Mutating a nanobody against an Enterobacter gp53-like protein

The target is a gp53-like domain-containing protein from the Enterobacter cloacae complex, possibly a single domain of it: MAGYIFPFLAAKKMLLQWGLLTGASNYSFKFPIAFPVGGLCLVAMAHTTDSADVSMVTMTNGFIRDKTSAFALCARTVNGVQQPFERSVYWVAVGY

The starting nanobody, numbered sequentially along its chain rather than by an antibody scheme: QVQLVESGGGLVQPGGSLRLSCAASGFTEDFGYMGWFRQDPGKEREFVAALNLYVGTGAYADSVKGRFTISRDNAKNTLYLQMNNPKPEDTAVYYCARAFYATNVRSSDEYDYWGQGTQVTVSS

This is the structural model for those sequences.
Amino acid sequence: MAGYIFPFLAAKKMLLQWGLLTGASNYSFKFPIAFPVGGLCLVAMAHTTDSADVSMVTMTNGFIRDKTSAFALCARTVNGVQQPFERSVYWVAVGY
Amino acid sequence: QVQLVESGGGLVQPGGSLRLSCAASGFTEDFGYMGWFRQDPGKEREFVAALNLYVGTGAYADSVKGRFTISRDNAKNTLYLQMNNPKPEDTAVYYCARAFYATNVRSSDEYDYWGQGTQVTVSS
Repeated sequence: MAGYIFPFLAAKKMLLQWGLLTGASNYSFKFPIAFPVGGLCLVAMAHTTDSADVSMVTMTNGFIRDKTSAFALCARTVNGVQQPFERSVYWVAVGY
Repeated sequence: QVQLVESGGGLVQPGGSLRLSCAASGFTEDFGYMGWFRQDPGKEREFVAALNLYVGTGAYADSVKGRFTISRDNAKNTLYLQMNNPKPEDTAVYYCARAFYATNVRSSDEYDYWGQGTQVTVSS
């Protein structure tokens, strides 16, 4: 069997996008650039300033809605009760 | 197609209460924001409150926290602003606004649809 293996790496380009969300505990937002096919992964992190309060657990959650948009939120647990937490949220999304 | 119509403005005494309504029509999506902004003549619109329509949580300007409450009646597509203990500084034209997406929820530039406004006057 004869042939060549030529990966089409140049034909499949990944987009890495990032940003900052501010002013709420939850965000519906557009990507700066729409993904041509779709997003693969969204990572979000609350901008937690230098707090040392170990009694509070901060979490972020989110999802890619479609090629152009996503949702993210920030919450905390206080005395065992989960509640919305207003924080800026850094995010990174990758797709193609 | 979204149309926003505010109502419920008027004269209120300090320490009283007033509820503003915003009827939204022509829209069926369950995400994005609806909010209230206010404006004095000759000034830019000031953020008051916003509601995330998907999760139902509100964000508030510091000047109104604990006094104003934003809420929605999903069955009627009506946004509310409950104004408790209003102060003379709260006197303004109040605008209802709608955005599907925002990276800065408090910025008026992020909102694409606006009502015509309703006057609230808090007597001194």

All structures and outcomes here are computed predictions, and none has been checked by experiment.

1. What does T103L do in the binder's CDR3, where Thr103 rests against target Leu21 and makes a backbone hydrogen bond with target Thr22? Predicted affinity falls, and the parent stays. The variant cannot be placed reliably on the target. Leucine might seem a natural partner for another leucine, but its extra bulk may keep the two backbones apart.

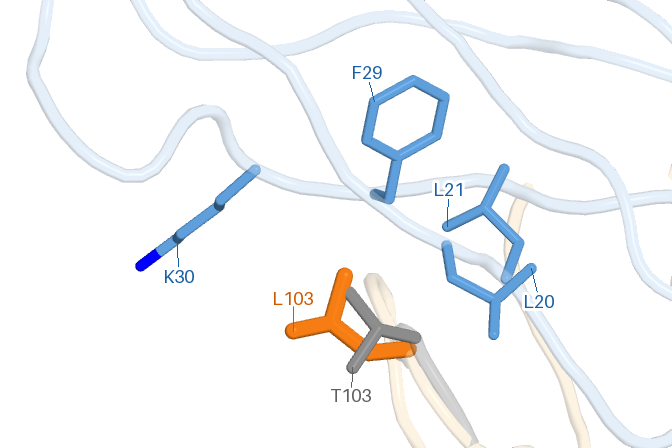
T103L beside target Leu20, Leu21, Phe29 and Lys30, with the old side chain in gray, the new one in orange and target residues in blue. In every panel, a dashed line is a polar contact in that particular model; the text counts only contacts that most of the models share.

2. Binder Tyr101 lies across target Ser28, Phe29, Lys30 and Ser69, while Val105 pairs its backbone with target Thr22 and touches Ala24 and Tyr27. How do Y101F and V105K fare together? They lower predicted affinity and are dropped. No dependable binding arrangement emerges. Either the missing hydroxyl or a long, charged side chain in a nonpolar contact could be responsible.

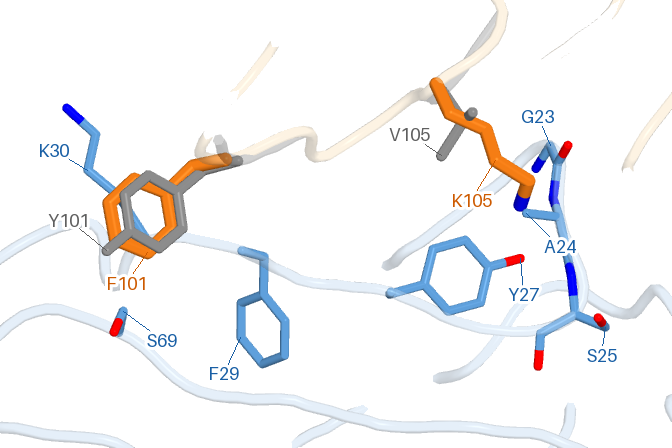
Y101F and V105K, laid onto the parent's pose, near target Ala24, Tyr27, Phe29, Lys30 and Ser69.

3. What about Y101F alone, which keeps the ring that meets target Ser28, Phe29, Lys30 and Ser69? Predicted affinity falls, so the tyrosine stays. The modelled complex is again uncertain. Only a hydroxyl has gone, and it may suit these partly polar surroundings, although the parent shows no hydrogen bond from it.

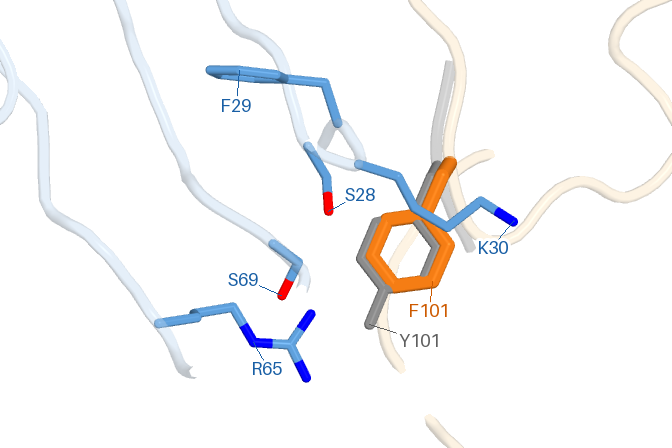
Y101F with target Ser28, Phe29, Lys30, Arg65 and Ser69.

4. Binder Phe31 leans on target Arg65. Binder Arg106 lies against target Gly23, hydrogen-bonds to its backbone and forms a salt bridge with Glu86. What follows from F31L with R106S? Predicted affinity falls, and the parent is kept. The variant has no well-defined position on the target. Leucine offers no aromatic face to an arginine, and serine cannot form a salt bridge, so either loss could matter.

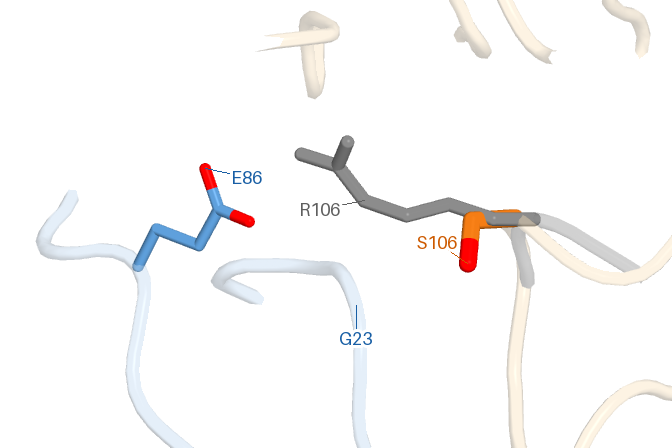
R106S next to target Gly23 and Glu86.

5. In CDR2, binder Asn52 touches target Asn26. How does N52Y compare? Predicted affinity holds about level, and the parent stands. Tyr52 reaches target Phe71 as well as Asn26, and binder Tyr33 gains contact with Asn26. However, binder Tyr54 leaves Phe71, and Val55 leaves both Asn26 and Phe71. The new ring seems to take over its neighbours' work, with little net gain.

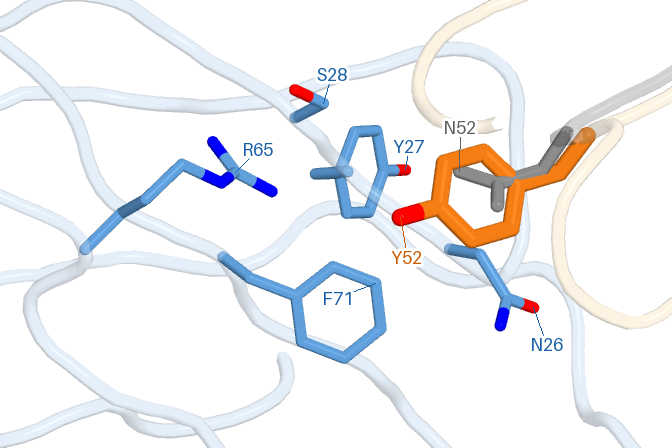
N52Y among target Asn26, Tyr27, Ser28, Arg65 and Phe71.

6. What happens with V55E, given that binder Val55 sits against target Asn26 and Phe71? Predicted affinity falls, and the mutation is discarded. The prediction settles on no clear complex. A carboxylate pressed against a phenyl ring would probably give up water without finding a compensating partner.

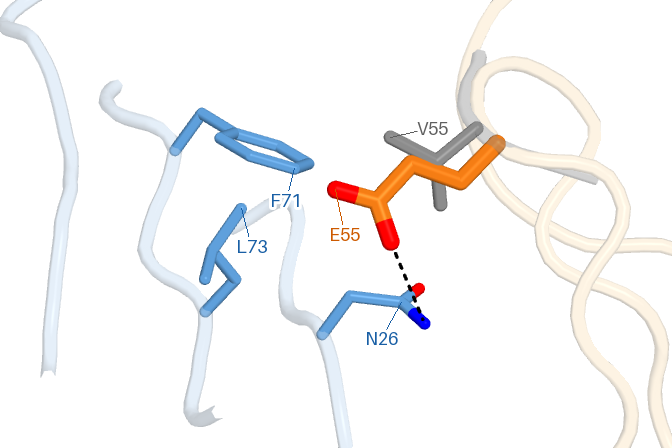
V55E near target Asn26, Phe71 and Leu73.

7. Binder Thr57 hydrogen-bonds to target Asn26 and rests on Pro84. What comes of T57V, which swaps its hydroxyl for a methyl? Predicted affinity rises sharply, and this variant becomes the parent. Val57 keeps the Pro84 contact without the hydrogen bond. A nonpolar group of nearly the same shape probably suits the proline ring better, and the bond may have been worth less than the cost of stripping water from the hydroxyl.

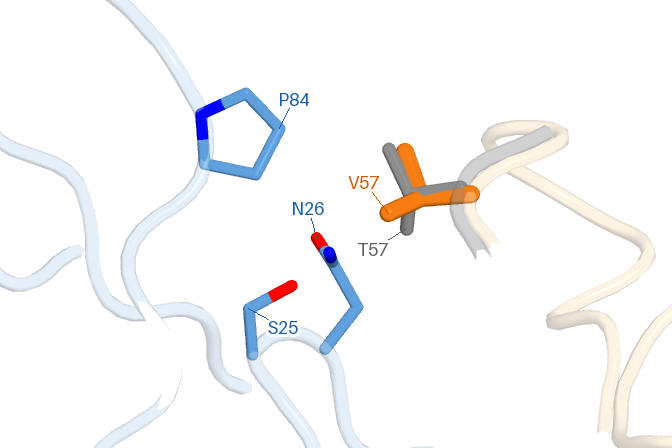
T57V with target Ser25, Asn26 and Pro84.

8. And V57L, a larger nonpolar residue where binder Val57 meets target Pro84? Here predicted affinity falls, so valine is retained. Leu57 still touches Pro84, but binder Asn52 shifts its hydrogen bond from the backbone of target Asn26 to the side chain, and binder Phe100 loses its backbone bond to target Ser28. The longer residue may nudge the binder out of its fit, suggesting that shape matters along with hydrophobicity.

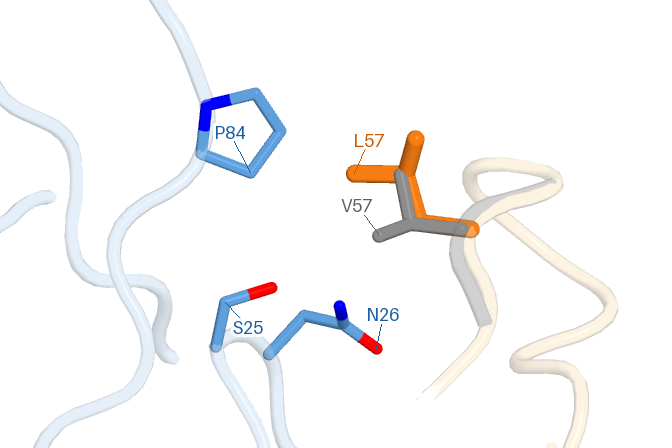
V57L beside target Ser25, Asn26 and Pro84.

9. How does the binder respond to V55L with R106Y, when Val55 touches target Asn26 and Phe71, and Arg106 holds target Gly23 and Glu86? Predicted affinity falls steeply, and both are set aside. No trustworthy pose is found. Tyrosine lacks the positive charge that complements Glu86, and leucine may crowd Phe71, but their effects cannot be separated.

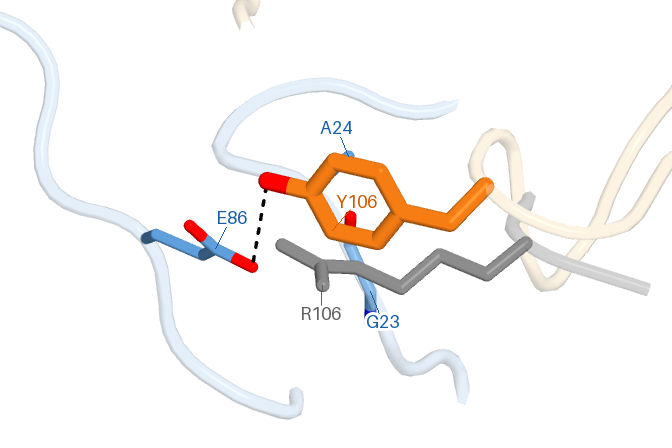
R106Y near target Gly23, Ala24 and Glu86.

10. Binder Tyr33 hydrogen-bonds to the target backbone at Asn26 and Ser28 and lies against Tyr27 and Ser28, while the backbone of binder Phe100 bonds to target Ser28. What do Y33T and F100L do? Predicted affinity falls, leaving the parent in place. Thr33 makes no lasting contact, Leu100 only grazes Ser28, and binder Asn52 loses its bond to the Asn26 backbone. Threonine is probably too short to reach this strand, though F100L may contribute too.

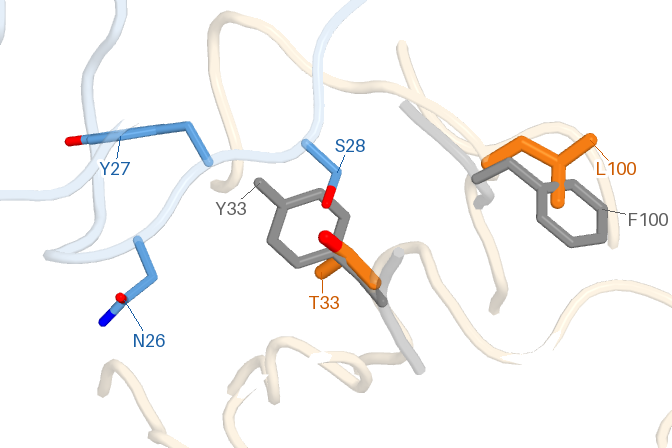
Y33T and F100L along target Asn26, Tyr27 and Ser28.

11. Binder Val105 pairs its backbone with target Thr22 and nestles against Ala24 and Tyr27. What difference does the single added carbon of V105I make? Predicted affinity falls a long way, and valine stays. The variant finds no convincing seat on the target. The space is probably tight enough that even this addition disturbs the backbone pairing.

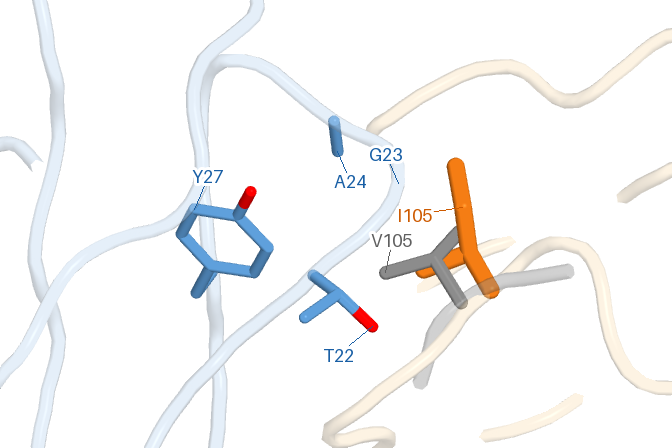
V105I among target Thr22, Gly23, Ala24 and Tyr27.

12. What of Y33L with N52I, given that binder Tyr33 engages the target strand from Asn26 to Ser28, and Asn52 touches target Asn26 and bonds to its backbone? The pair lowers predicted affinity and is not kept. Leu33 has no stable contact, and Ile52 touches Asn26 without the bond. Binder Val105 picks up target Gly23, while Val55 loses target Phe71. Neither new side chain can hydrogen-bond to the strand, which plausibly explains the decline.

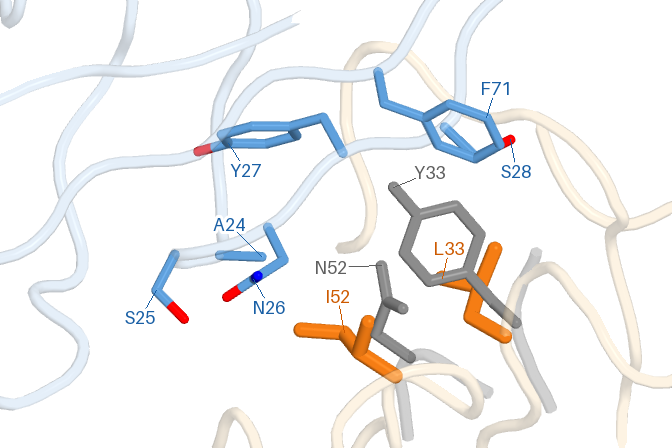
N52I and Y33L near target Asn26, Tyr27, Ser28 and Phe71.

13. How does Y101K play out where binder Tyr101 covers target Ser28, Phe29, Lys30 and Ser69? The fall in predicted affinity is large, and the parent remains. The binder's placement becomes unreliable. Lysine gives up the broad ring and brings a positive charge close to target Lys30, both likely drawbacks.

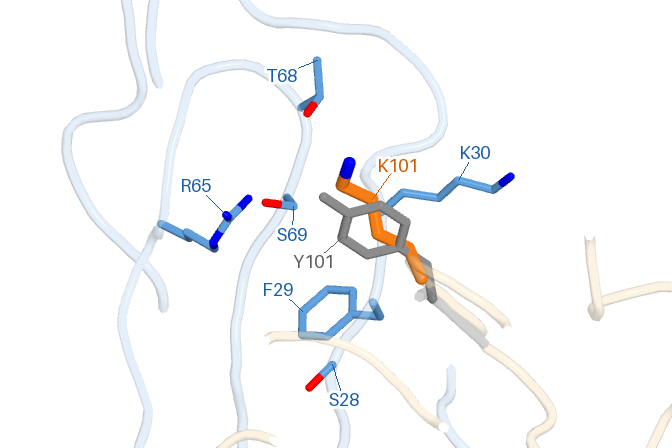
Y101K with target Ser28, Phe29, Lys30, Arg65, Thr68 and Ser69.

14. Suppose V55E is paired with Y101T, changing the binder residue at target Asn26 and Phe71 and the one spanning target Ser28 to Lys30 and Ser69. What then? Predicted affinity falls heavily, and neither is adopted. The complex is poorly defined. V55E was already unfavorable alone, and threonine, despite its hydroxyl, probably cannot cover the surface that tyrosine does.

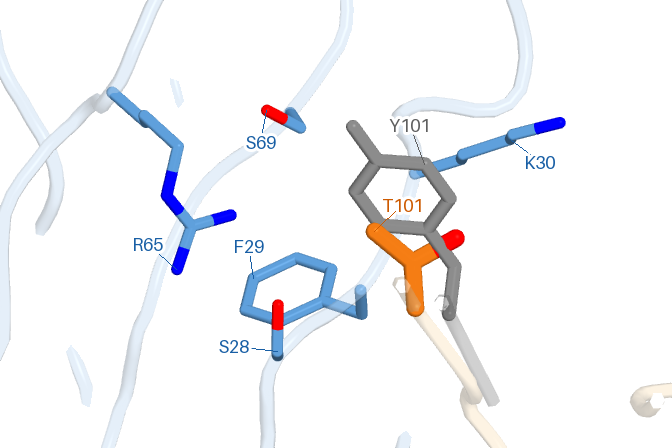
Y101T facing target Ser28, Phe29, Lys30, Arg65 and Ser69.

15. Beside binder Tyr101, with its contacts from target Ser28 to Lys30 and at Ser69, binder Ala102 pairs backbone to backbone with Ser28. What do Y101F and A102F yield? Predicted affinity falls sharply, so the parent carries on. No credible arrangement is predicted. A bulky ring at 102 may obstruct the pairing, but Y101F was unfavorable by itself on an earlier parent, so the share of each is unclear.

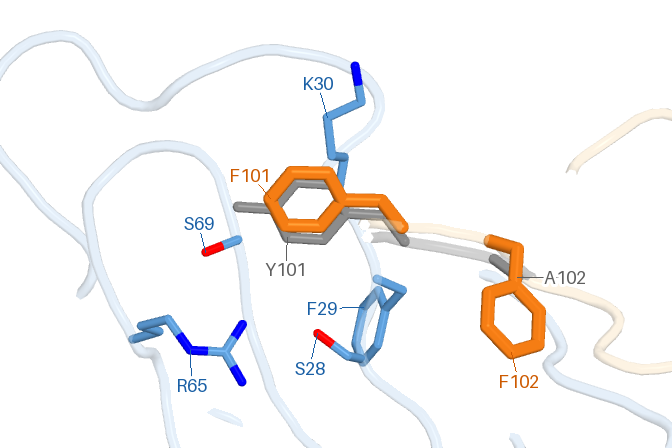
Y101F and A102F beside target Ser28, Phe29, Lys30, Arg65 and Ser69.

16. Binder Asn52 touches target Asn26 and bonds to its backbone. Where does N52E lead? Predicted affinity rises, making this the new parent. Glu52 hydrogen-bonds to the Asn26 side chain and also reaches target Phe71, while binder Val57 takes over from Val55 in touching Asn26. The longer side chain may help by adding packing while giving its carboxylate a polar partner.

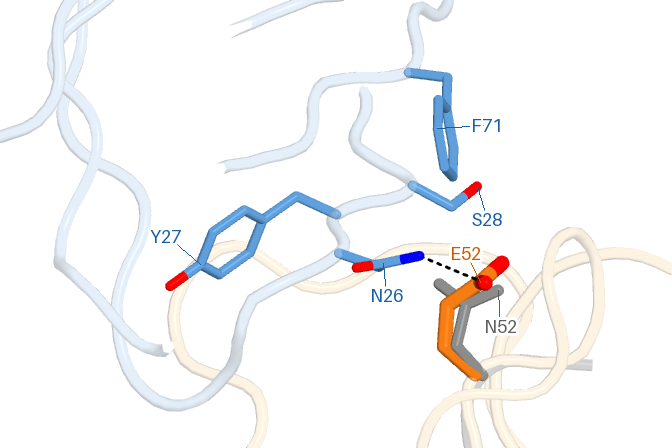
N52E with target Asn26, Tyr27, Ser28 and Phe71.

17. What happens with T103S and N104S, where binder Thr103 touches target Leu21 and pairs its backbone with Thr22, and binder Asn104 also hydrogen-bonds to Thr22? Predicted affinity rises, and both mutations are carried forward. The serines preserve the bonds to Thr22, though the Leu21 contact disappears. The contacts do not explain the gain. Smaller side chains may let the loop settle more easily, which would fit the result for T103L, but neither serine is tried alone.

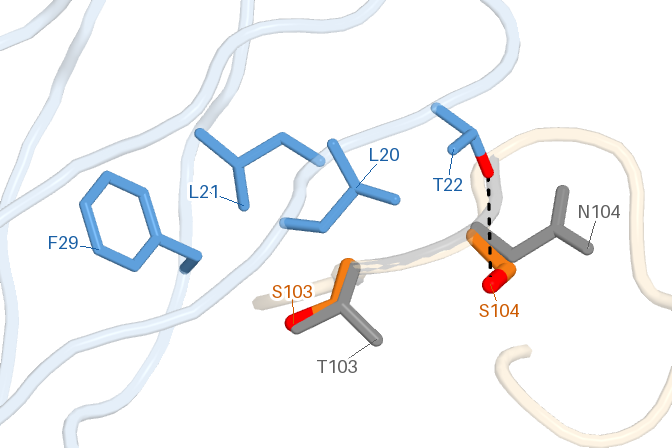
T103S and N104S near target Leu20, Leu21, Thr22 and Phe29.

18. Binder Tyr33 engages target Asn26 to Ser28, and Tyr101 continues along Ser28 to Lys30 and touches Ser69. How do Y33M and Y101R fare in their place? Predicted affinity falls substantially, and the tyrosines are kept. The variant cannot be positioned with confidence. Methionine lacks the hydrogen-bonding hydroxyl, and arginine may be repelled by target Lys30, so both could contribute.

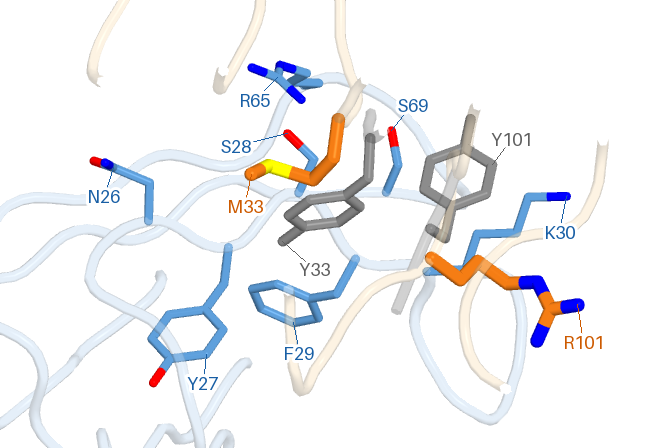
Y101R and Y33M along target Asn26 to Lys30, with Arg65 and Ser69.

19. Binder Glu29 has no persistent contact with the target, while Glu52 bonds to target Asn26 and touches it and Phe71. What results from E29D with E52N, which restores the original asparagine? Predicted affinity rises, and the variant becomes the parent. Asp29 forms a salt bridge with target Arg65, and Asn52 touches Asn26 and bonds to Ser28. Binder Phe31 gains a backbone bond to target Ser28 and packing against Ser28 and Ala70. Meanwhile, binder Phe100 loses its bond to Ser28, Tyr101 slips off that residue, and Val105 leaves target Gly23. The salt bridge may draw CDR1 closer, but neither mutation can be credited separately.

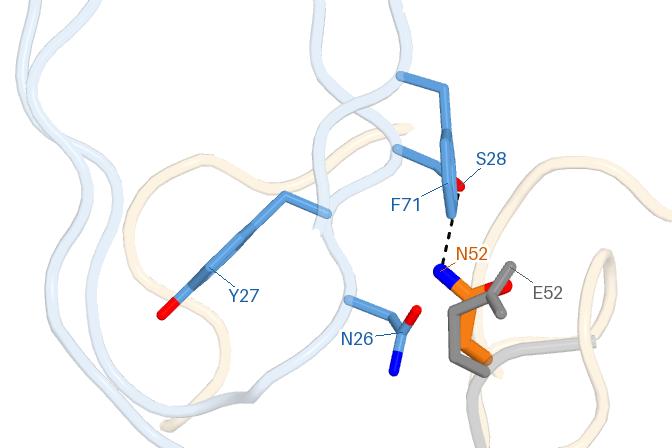
E52N among target Asn26, Tyr27, Ser28 and Phe71.

The best design overall carries E29D, T57V, T103S and N104S, with a confidently modelled interface and predicted affinity far above that of the start: QVQLVESGGGLVQPGGSLRLSCAASGFTDDFGYMGWFRQDPGKEREFVAALNLYVGVGAYADSVKGRFTISRDNAKNTLYLQMNNPKPEDTAVYYCARAFYASSVRSSDEYDYWGQGTQVTVSS

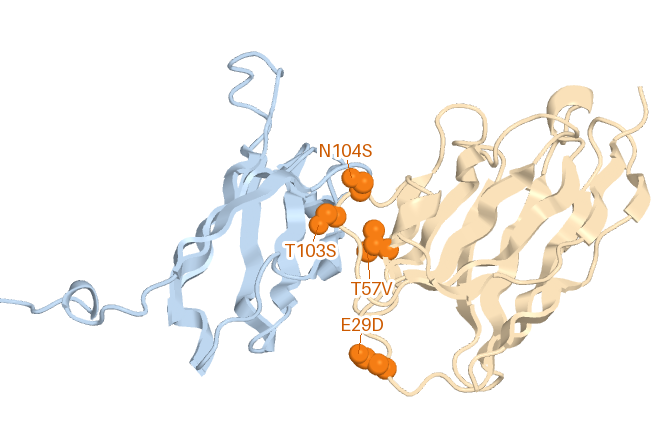
The final complex, with the target in pale blue, the binder in pale orange and the side chains that differ from the start as orange spheres.

What, then, does this target want from a binder? The predictions favor close backbone pairing with target Thr22 and Ser28, supplied by binder Ala102, Ser103 and Val105. These positions appear to need compact side chains: leucine at 103 and even isoleucine at 105 lower predicted affinity.

Along the target strand from Asn26 to Lys30, the predictions favor binder Tyr33 and Tyr101. Every variant replacing either fares worse, although only position 101 is changed alone. Binder Phe31 adds packing against target Ser28, Arg65, Ala70 and Phe71. Position 52 is more flexible, accommodating asparagine, glutamate or tyrosine, all able to hydrogen-bond.

At target Phe71 and Pro84, the modelled interface uses binder Tyr54, Val55 and Val57, and valine at 57 gives the clearest gain from a single mutation. Complementary charges complete it, with binder Asp29 facing target Arg65 and binder Arg106 facing target Glu86, though neither is tested in isolation. The predictions argue against extra bulk at 57, 103 and 105, a negative charge at 55, and giving up the tyrosine at 101, whether for phenylalanine or for a positive charge beside target Lys30.